# Substitutions at a nanobody interface with a DUF779 domain

The target is a DUF779 domain-containing protein from Actinomycetes.

Target sequence: MDPRPLTPRERAVLDALLDSTDGTLRSQAAGVRVVGTCGCGCPSIDFEPGYGLGMTVRADAVVRGTPAGLFLYSVKDQRRGEVLGGIEWDSVEDTDPPEFPSPDLLDIPPRR

Starting nanobody sequence: EVQLVESGGGLVQPGGSLRLSCAASGSTLRPIYSAWYRQAPGKGRELVAGIFGSGRILYADSVKGRFTISRDNAKNTLYLQMNSLRPEDTAVYYCAFLYIDPATRDFYSYWGQGTLVTVSS

The two are predicted to dock like this:
Amino acid sequence: MDPRPLTPRERAVLDALLDSTDGTLRSQAAGVRVVGTCGCGCPSIDFEPGYGLGMTVRADAVVRGTPAGLFLYSVKDQRRGEVLGGIEWDSVEDTDPPEFPSPDLLDIPPRR
Amino acid sequence: EVQLVESGGGLVQPGGSLRLSCAASGSTLRPIYSAWYRQAPGKGRELVAGIFGSGRILYADSVKGRFTISRDNAKNTLYLQMNSLRPEDTAVYYCAFLYIDPATRDFYSYWGQGTLVTVSS
Repeated sequence: MDPRPLTPRERAVLDALLDSTDGTLRSQAAGVRVVGTCGCGCPSIDFEPGYGLGMTVRADAVVRGTPAGLFLYSVKDQRRGEVLGGIEWDSVEDTDPPEFPSPDLLDIPPRR
Repeated sequence: EVQLVESGGGLVQPGGSLRLSCAASGSTLRPIYSAWYRQAPGKGRELVAGIFGSGRILYADSVKGRFTISRDNAKNTLYLQMNSLRPEDTAVYYCAFLYIDPATRDFYSYWGQGTLVTVSS
């Protein structure tokens, strides 16, 4: 897909997840664009076209009152090192929301 | 404690097929991500294919259309069907499972020991 800016909701969720981290990837947040989506109707977004060197979970959240969750991950880029990789929606339910929930509805563990 | 055991490697001619299996024991938790990586002699480890807990699947460009990743949740087993194999697919193949502990929210990764795939005439 052609890269696009994050929506306001996507930006709010990214910022909320980054606030729970040690902040080492925060400087990348302004520059990320959505370069991929699941195409299946779930709200997952990718910031990088490939995952070839590794994936690391940096933050996670549980949607309050449900079994659904989401997580922020990084990937290792050969030239740039560790970069923000995306936000993955993590649910086993048959119906996914078309966008991420508001950060107000997320339980995000402090400091990772 | 989770243990991953790969199987299904071997020697095969170019154009042949193999199916790799990776069985996880020691946990009933669903991994948030499970994947196959490979490492050829003298090269770094690279992702081959991955599957998120949601079912979303990723492939390296070099294997798209030839390899199929799948997961059997009841058996806690990850598979890689490798078709149209080429000499460049020769590598040790490793599976990896990523978990979030539901109580502590700590992140864990577990790796198998590797299974050798050799594609040669």

All structures and effects on binding are computed rather than measured, reflecting how a structure prediction model judges each interface.

## The CDR1 and CDR2 surface and its CDR3 flank

The first design, Y33V+F52Y, is far less likely to bind, by the model, than the template (the best design so far, initially the starting nanobody). Binder Y33 rests on target M55, and binder F52 on target M55, F71 and E88. Shrinking one ring and adding a hydroxyl to the other may spoil this largely nonpolar fit, although the variant has no reliable pose to inspect.

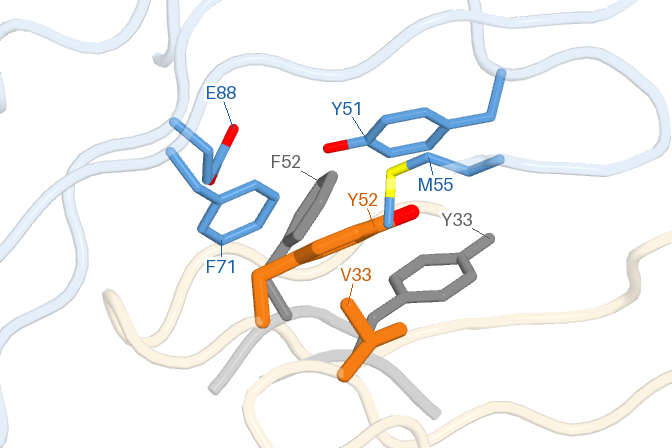
F52Y and Y33V near target M55, F71 and E88, with old side chains gray, new ones orange and target residues blue. Only one of the repeated predictions is pictured each time, with dashes for its possible hydrogen bonds; a bond that most other predictions lack is treated as absent in the text.

The calculation strongly disfavors F52M+D106S+F107R. Binder F52 loses its ring, D106 loses a charge at the fringe of target R112, and F107, which covers target V57, becomes cationic. Lost aromatic packing is a plausible cause, but the new contacts are uncertain.

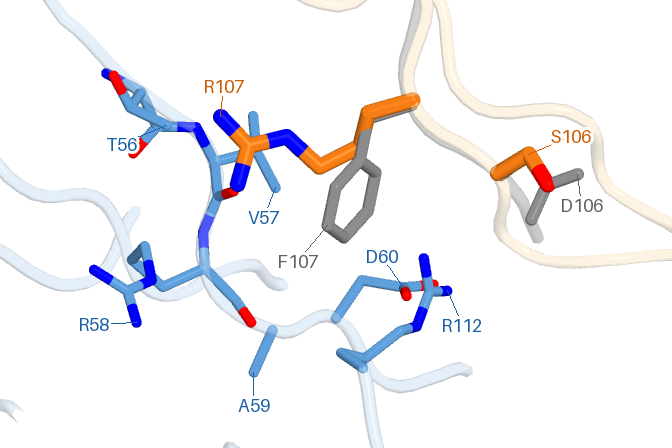
F107R and D106S, overlaid on the template pose, near target V57, D60 and R112.

S54Y+L58W+F107L also makes predicted binding much less likely. In the template, binder S54 hydrogen-bonds to target E88 and binder L58 leans on target Y51. Bulky rings may crowd CDR2, while leucine offers target V57 less surface; the model settles on no clear arrangement.

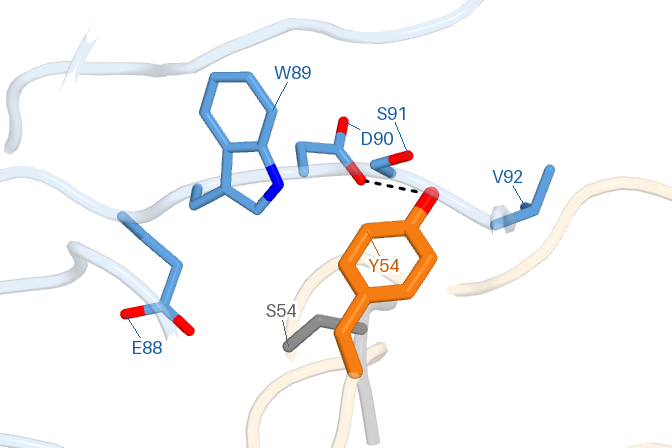
S54Y beside target E88, D90 and S91.

F52Q+G53S+L58R is heavily disfavored and cannot be placed with confidence. Polar side chains replace the hydrophobic ones facing target M55, F71 and Y51, and serine replaces a glycine that grazes target D90. Burying these polar groups probably carries a cost.

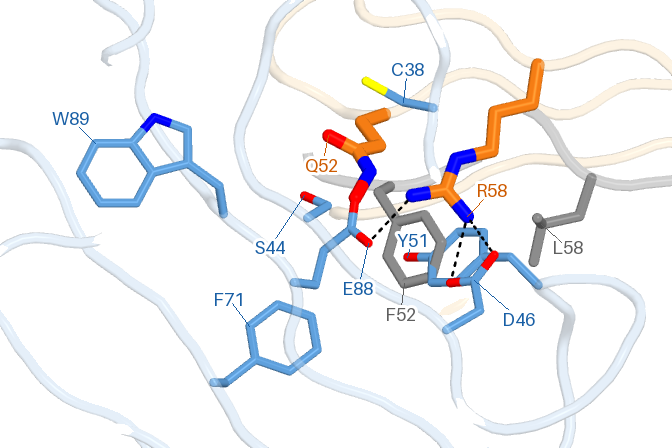
F52Q and L58R among target D46, Y51, F71 and E88.

## CDR3 and the strand carrying target D60

By the model, R105Y+D106Y+F107E is far less likely to bind. Binder R105 ordinarily forms a salt bridge with target D60 and lies against target P109. The design removes that positive charge, adds bulk at 106 and puts an acid near target V57 and D60. Repulsion is conceivable, though the pose is unresolved.

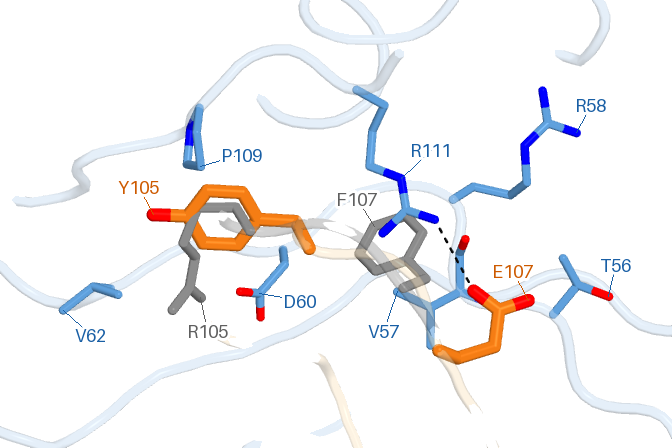
R105Y and F107E near target V57, D60 and P109.

L98R+R105P+F107H is likewise strongly disfavored, with no dependable geometry. Proline cannot keep the salt bridge to target D60 and restricts the loop backbone. The other substitutions bring polarity where binder L98 brushes target M55 and binder F107 meets target V57, so any of them could contribute.

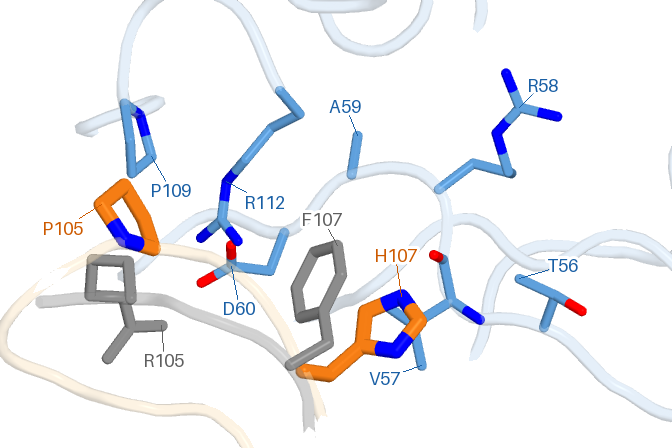
F107H and R105P, overlaid on the template pose, beside target V57, D60 and P109.

## The CDR2 turn and neighboring loops

The calculation disfavors F52L+G53P. Leucine remains hydrophobic but lacks the flat face that binder F52 presents to target F71, and proline may distort the turn beside target D90. Without a trustworthy pose, both explanations are tentative.

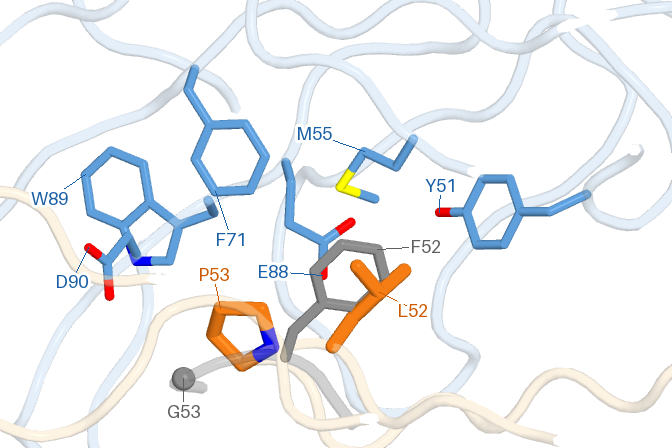
F52L and G53P near target M55, F71 and D90.

S54T+R56Y+R105L is much less likely to bind, according to the model. Binder R56 lies against target C38 and pairs with target D46 and E88, the latter also the partner of binder S54. Losing arginine here and at 105 plausibly leaves the target's acids uncompensated, though the new contacts cannot be read.

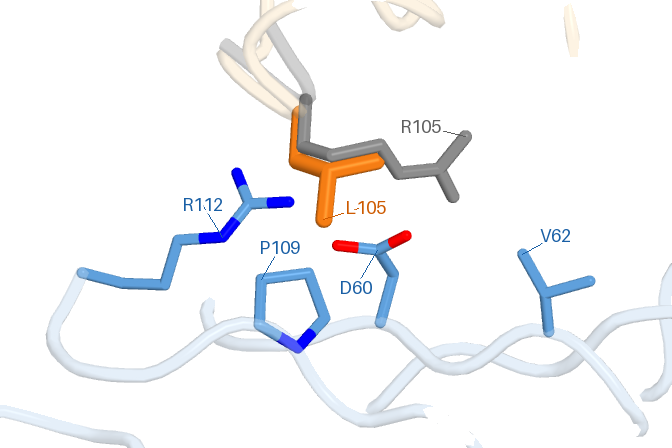
R105L, overlaid on the template pose, near target D60 and P109.

I32V+I100L is disfavored, so the starting nanobody remains the template. Binder V32 keeps the contact with target F71 and adds target D90, but L100 lacks the steady contact that I100 makes with target D60. Binder R30 also leaves target V92. These losses may outweigh new packing of binder R56 on target S44 and binder F107 on target D60.

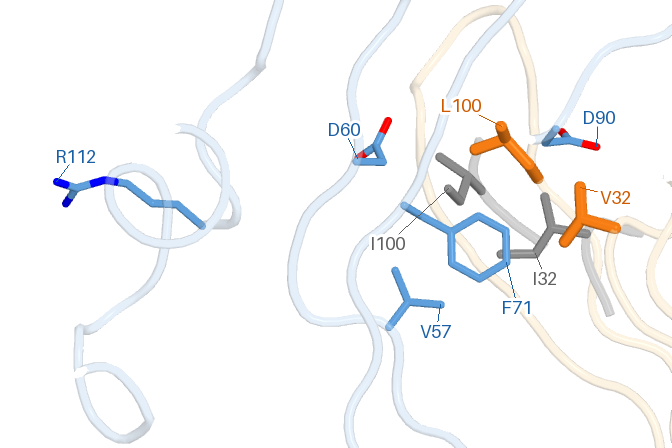
I32V and I100L with target D60, F71 and D90.

S54G+L98V is more likely to bind, by the model, and becomes the template. Binder position 54 gives up its hydrogen bond to target E88 and only skims target D90 and S91, while the faint contact at 98 moves from target M55 to V57. Binder F107 gains packing against target D60. Smaller residues may let the loops settle, but the contacts do not clearly explain the gain.

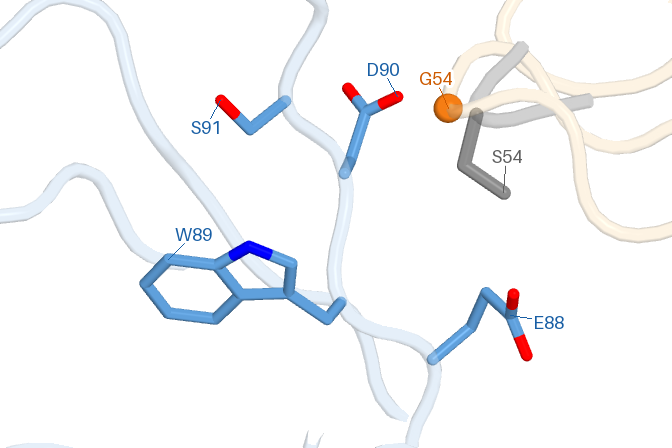
S54G beside target E88, D90 and S91.

## Packing along the target strands

The calculation favors I32V+I100L+F107Y, and all three substitutions pass into the template. Binder V32 retains target F71, and L100 this time retains target D60. Y107 keeps the packing of F107 on target V57, A59 and D60, drops target R58 and R111, and adds a hydrogen bond to D60. That bond is an appealing explanation, since I32V+I100L alone is disfavored in the starting nanobody, but the background now differs too.

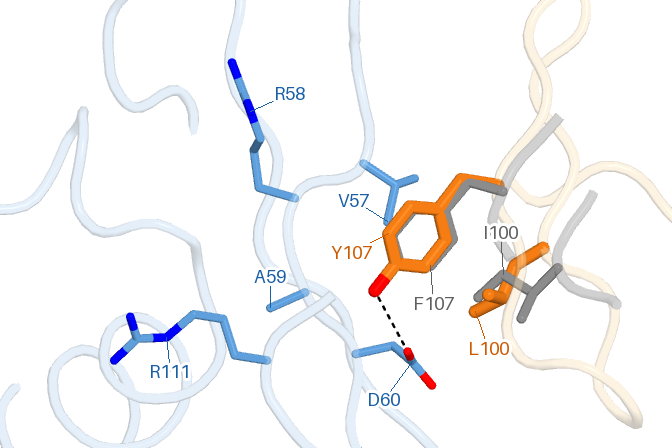
F107Y and I100L against target V57, A59 and D60.

G53R+R56L+R105K makes modelled binding far less likely and leaves the pose undetermined. Leucine cannot pair with target D46 and E88, and arginine at 53 may crowd the turn. Lysine preserves charge but may not reproduce the network of binder R105, which now includes salt bridges to target D60 and D107 and a hydrogen bond to the D107 backbone.

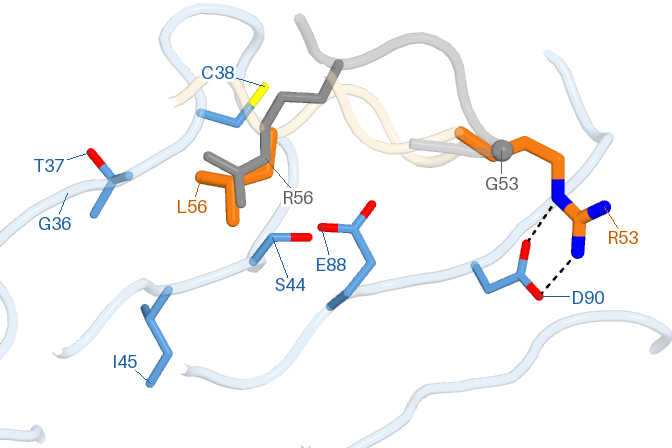
R56L and G53R near target C38, E88 and D90.

V32I+L58K is strongly disfavored. The restored isoleucine still meets target F71, while binder position 58 trades packing on target Y51 for a salt bridge with target D46. Binder R105 also loses its hydrogen bond to the backbone of target D107. The added charge pair apparently does not repay these losses.

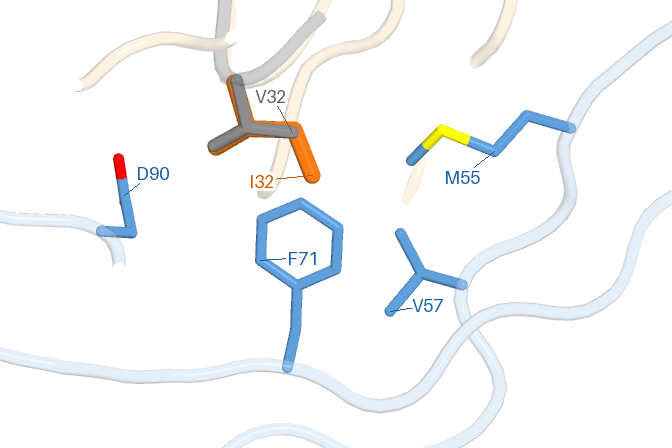
V32I near target M55, F71 and D90.

The model rates Y33I+F52V+G53N much less likely to bind. Branched aliphatic residues replace binder Y33, on target M55, and F52, now on target F71, Y73 and E88. They may cover this surface poorly, and asparagine may strain the turn, but no credible complex emerges to show it.

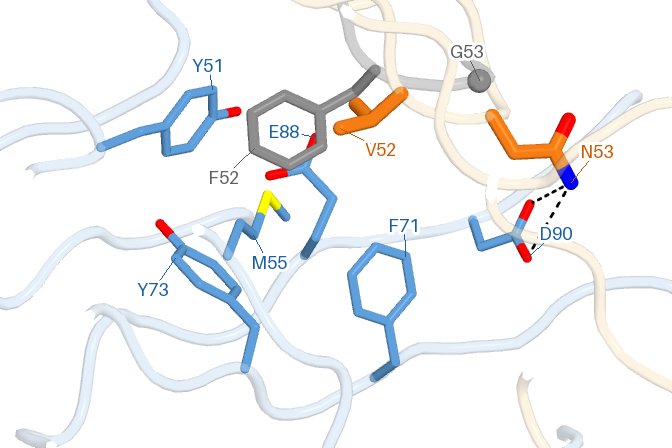
F52V and G53N near target F71, Y73 and E88.

L58V+V98I+Y107M is disfavored by the calculation. Binder positions 58 and 98 keep their current partners, target Y51 and M55. M107 touches target T56 and V57 but gives up A59 and D60, and binder R105 again loses its hydrogen bond to the backbone of target D107. Looser CDR3 anchoring is a reasonable inference, although no substitution is isolated.

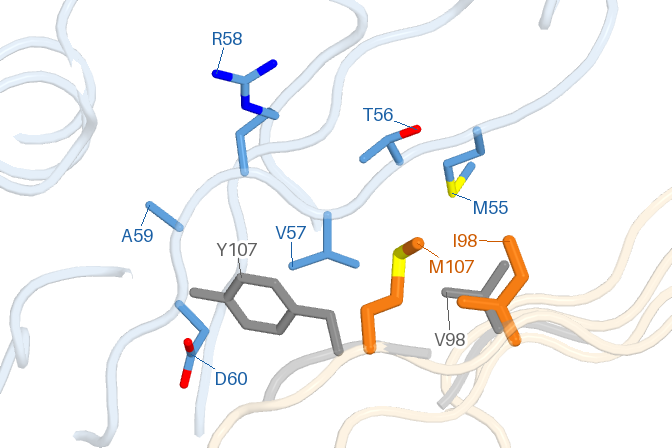
Y107M and V98I along target M55, V57 and D60.

## The charged contacts of CDR2 and CDR3

With G54H+R56K, predicted binding is far less likely and the placement is unreliable. Histidine adds bulk beside target D90 and S91. Lysine stays positive, but its compact amine may span target D46 and E88 less well than the broad guanidinium group of arginine.

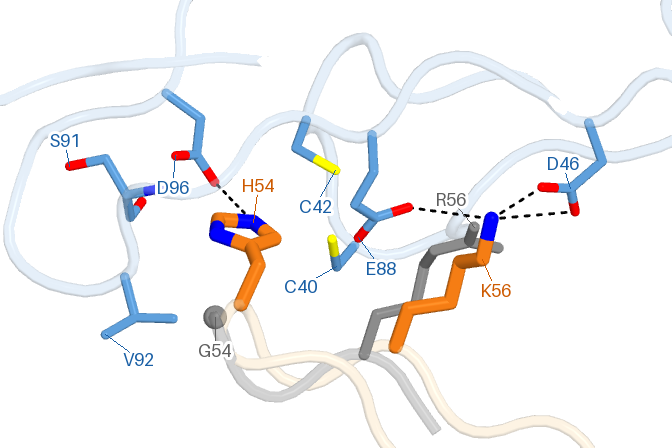
R56K and G54H near target D46, E88 and S91.

The calculation heavily disfavors L58F+R105Y. Phenylalanine enlarges the side chain facing target Y51, and tyrosine cannot form the salt bridges with target D60 and D107. Added aromatic surface seems a poor exchange for that pairing, though the resulting contacts are unknown.

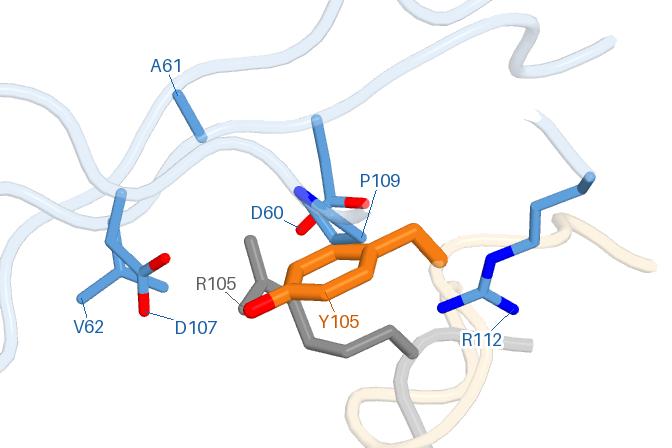
R105Y, overlaid on the template pose, near target D60, D107 and P109.

F52W+L58A+D106R is far less likely to bind, by the model, and yields no convincing pose. Tryptophan may overfill the site at target F71 and Y73, while alanine offers little to target Y51. Binder D106 now forms a salt bridge with target R112, so reversing its charge could introduce repulsion.

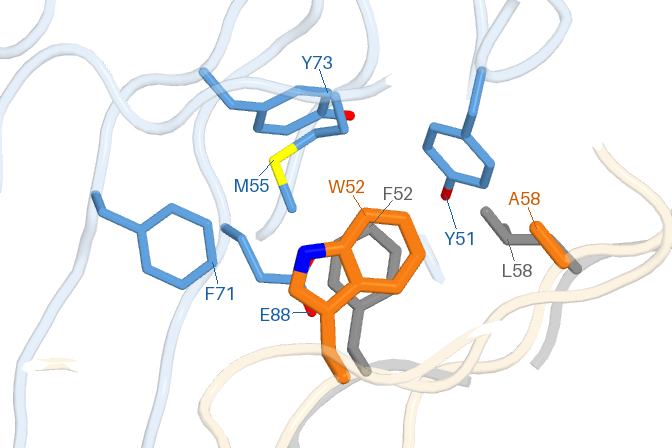
F52W and L58A near target Y51, F71 and Y73.

## The interface as a whole

The best design carries I32V+S54G+L98V+I100L+F107Y. By the model it is far more likely to bind than the starting nanobody, and its interface is predicted with moderate confidence.

Final sequence: EVQLVESGGGLVQPGGSLRLSCAASGSTLRPVYSAWYRQAPGKGRELVAGIFGGGRILYADSVKGRFTISRDNAKNTLYLQMNSLRPEDTAVYYCAFVYLDPATRDYYSYWGQGTLVTVSS

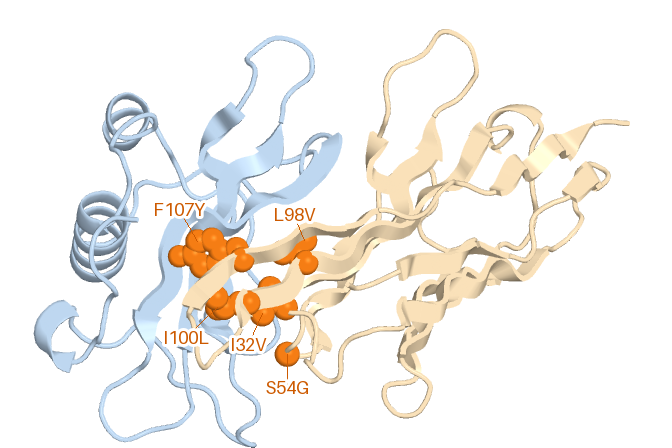
The final complex, with the target pale blue, the binder pale orange and substituted side chains as orange spheres.

The predictions favor a binder with a hydrophobic center flanked by complementary charges. Binder Y33 and V98 cover target M55, binder V32 and F52 meet target F71, and binder L47 and L58 lie on target Y51. The binder's framework residues Y37, R45 and W111, never varied, extend this surface over target L53 and G54. At the flanks, binder R56 pairs with target D46 and E88, binder R105 with target D60 and D107, and binder D106 with target R112.

On the binder, the favored combination keeps aromatic rings at 33 and 52, leucine at 58 and arginine at 56 and 105. It has glycine at 53 and 54, modest aliphatic residues at 32, 98 and 100, and a tyrosine at 107 that both packs and hydrogen-bonds to target D60. The calculations argue against replacing F52 or either of those arginines, crowding the CDR2 turn, and placing charge at 58 or 107. Because every design combines substitutions, these preferences describe patterns across designs, and the share of each position remains an inference.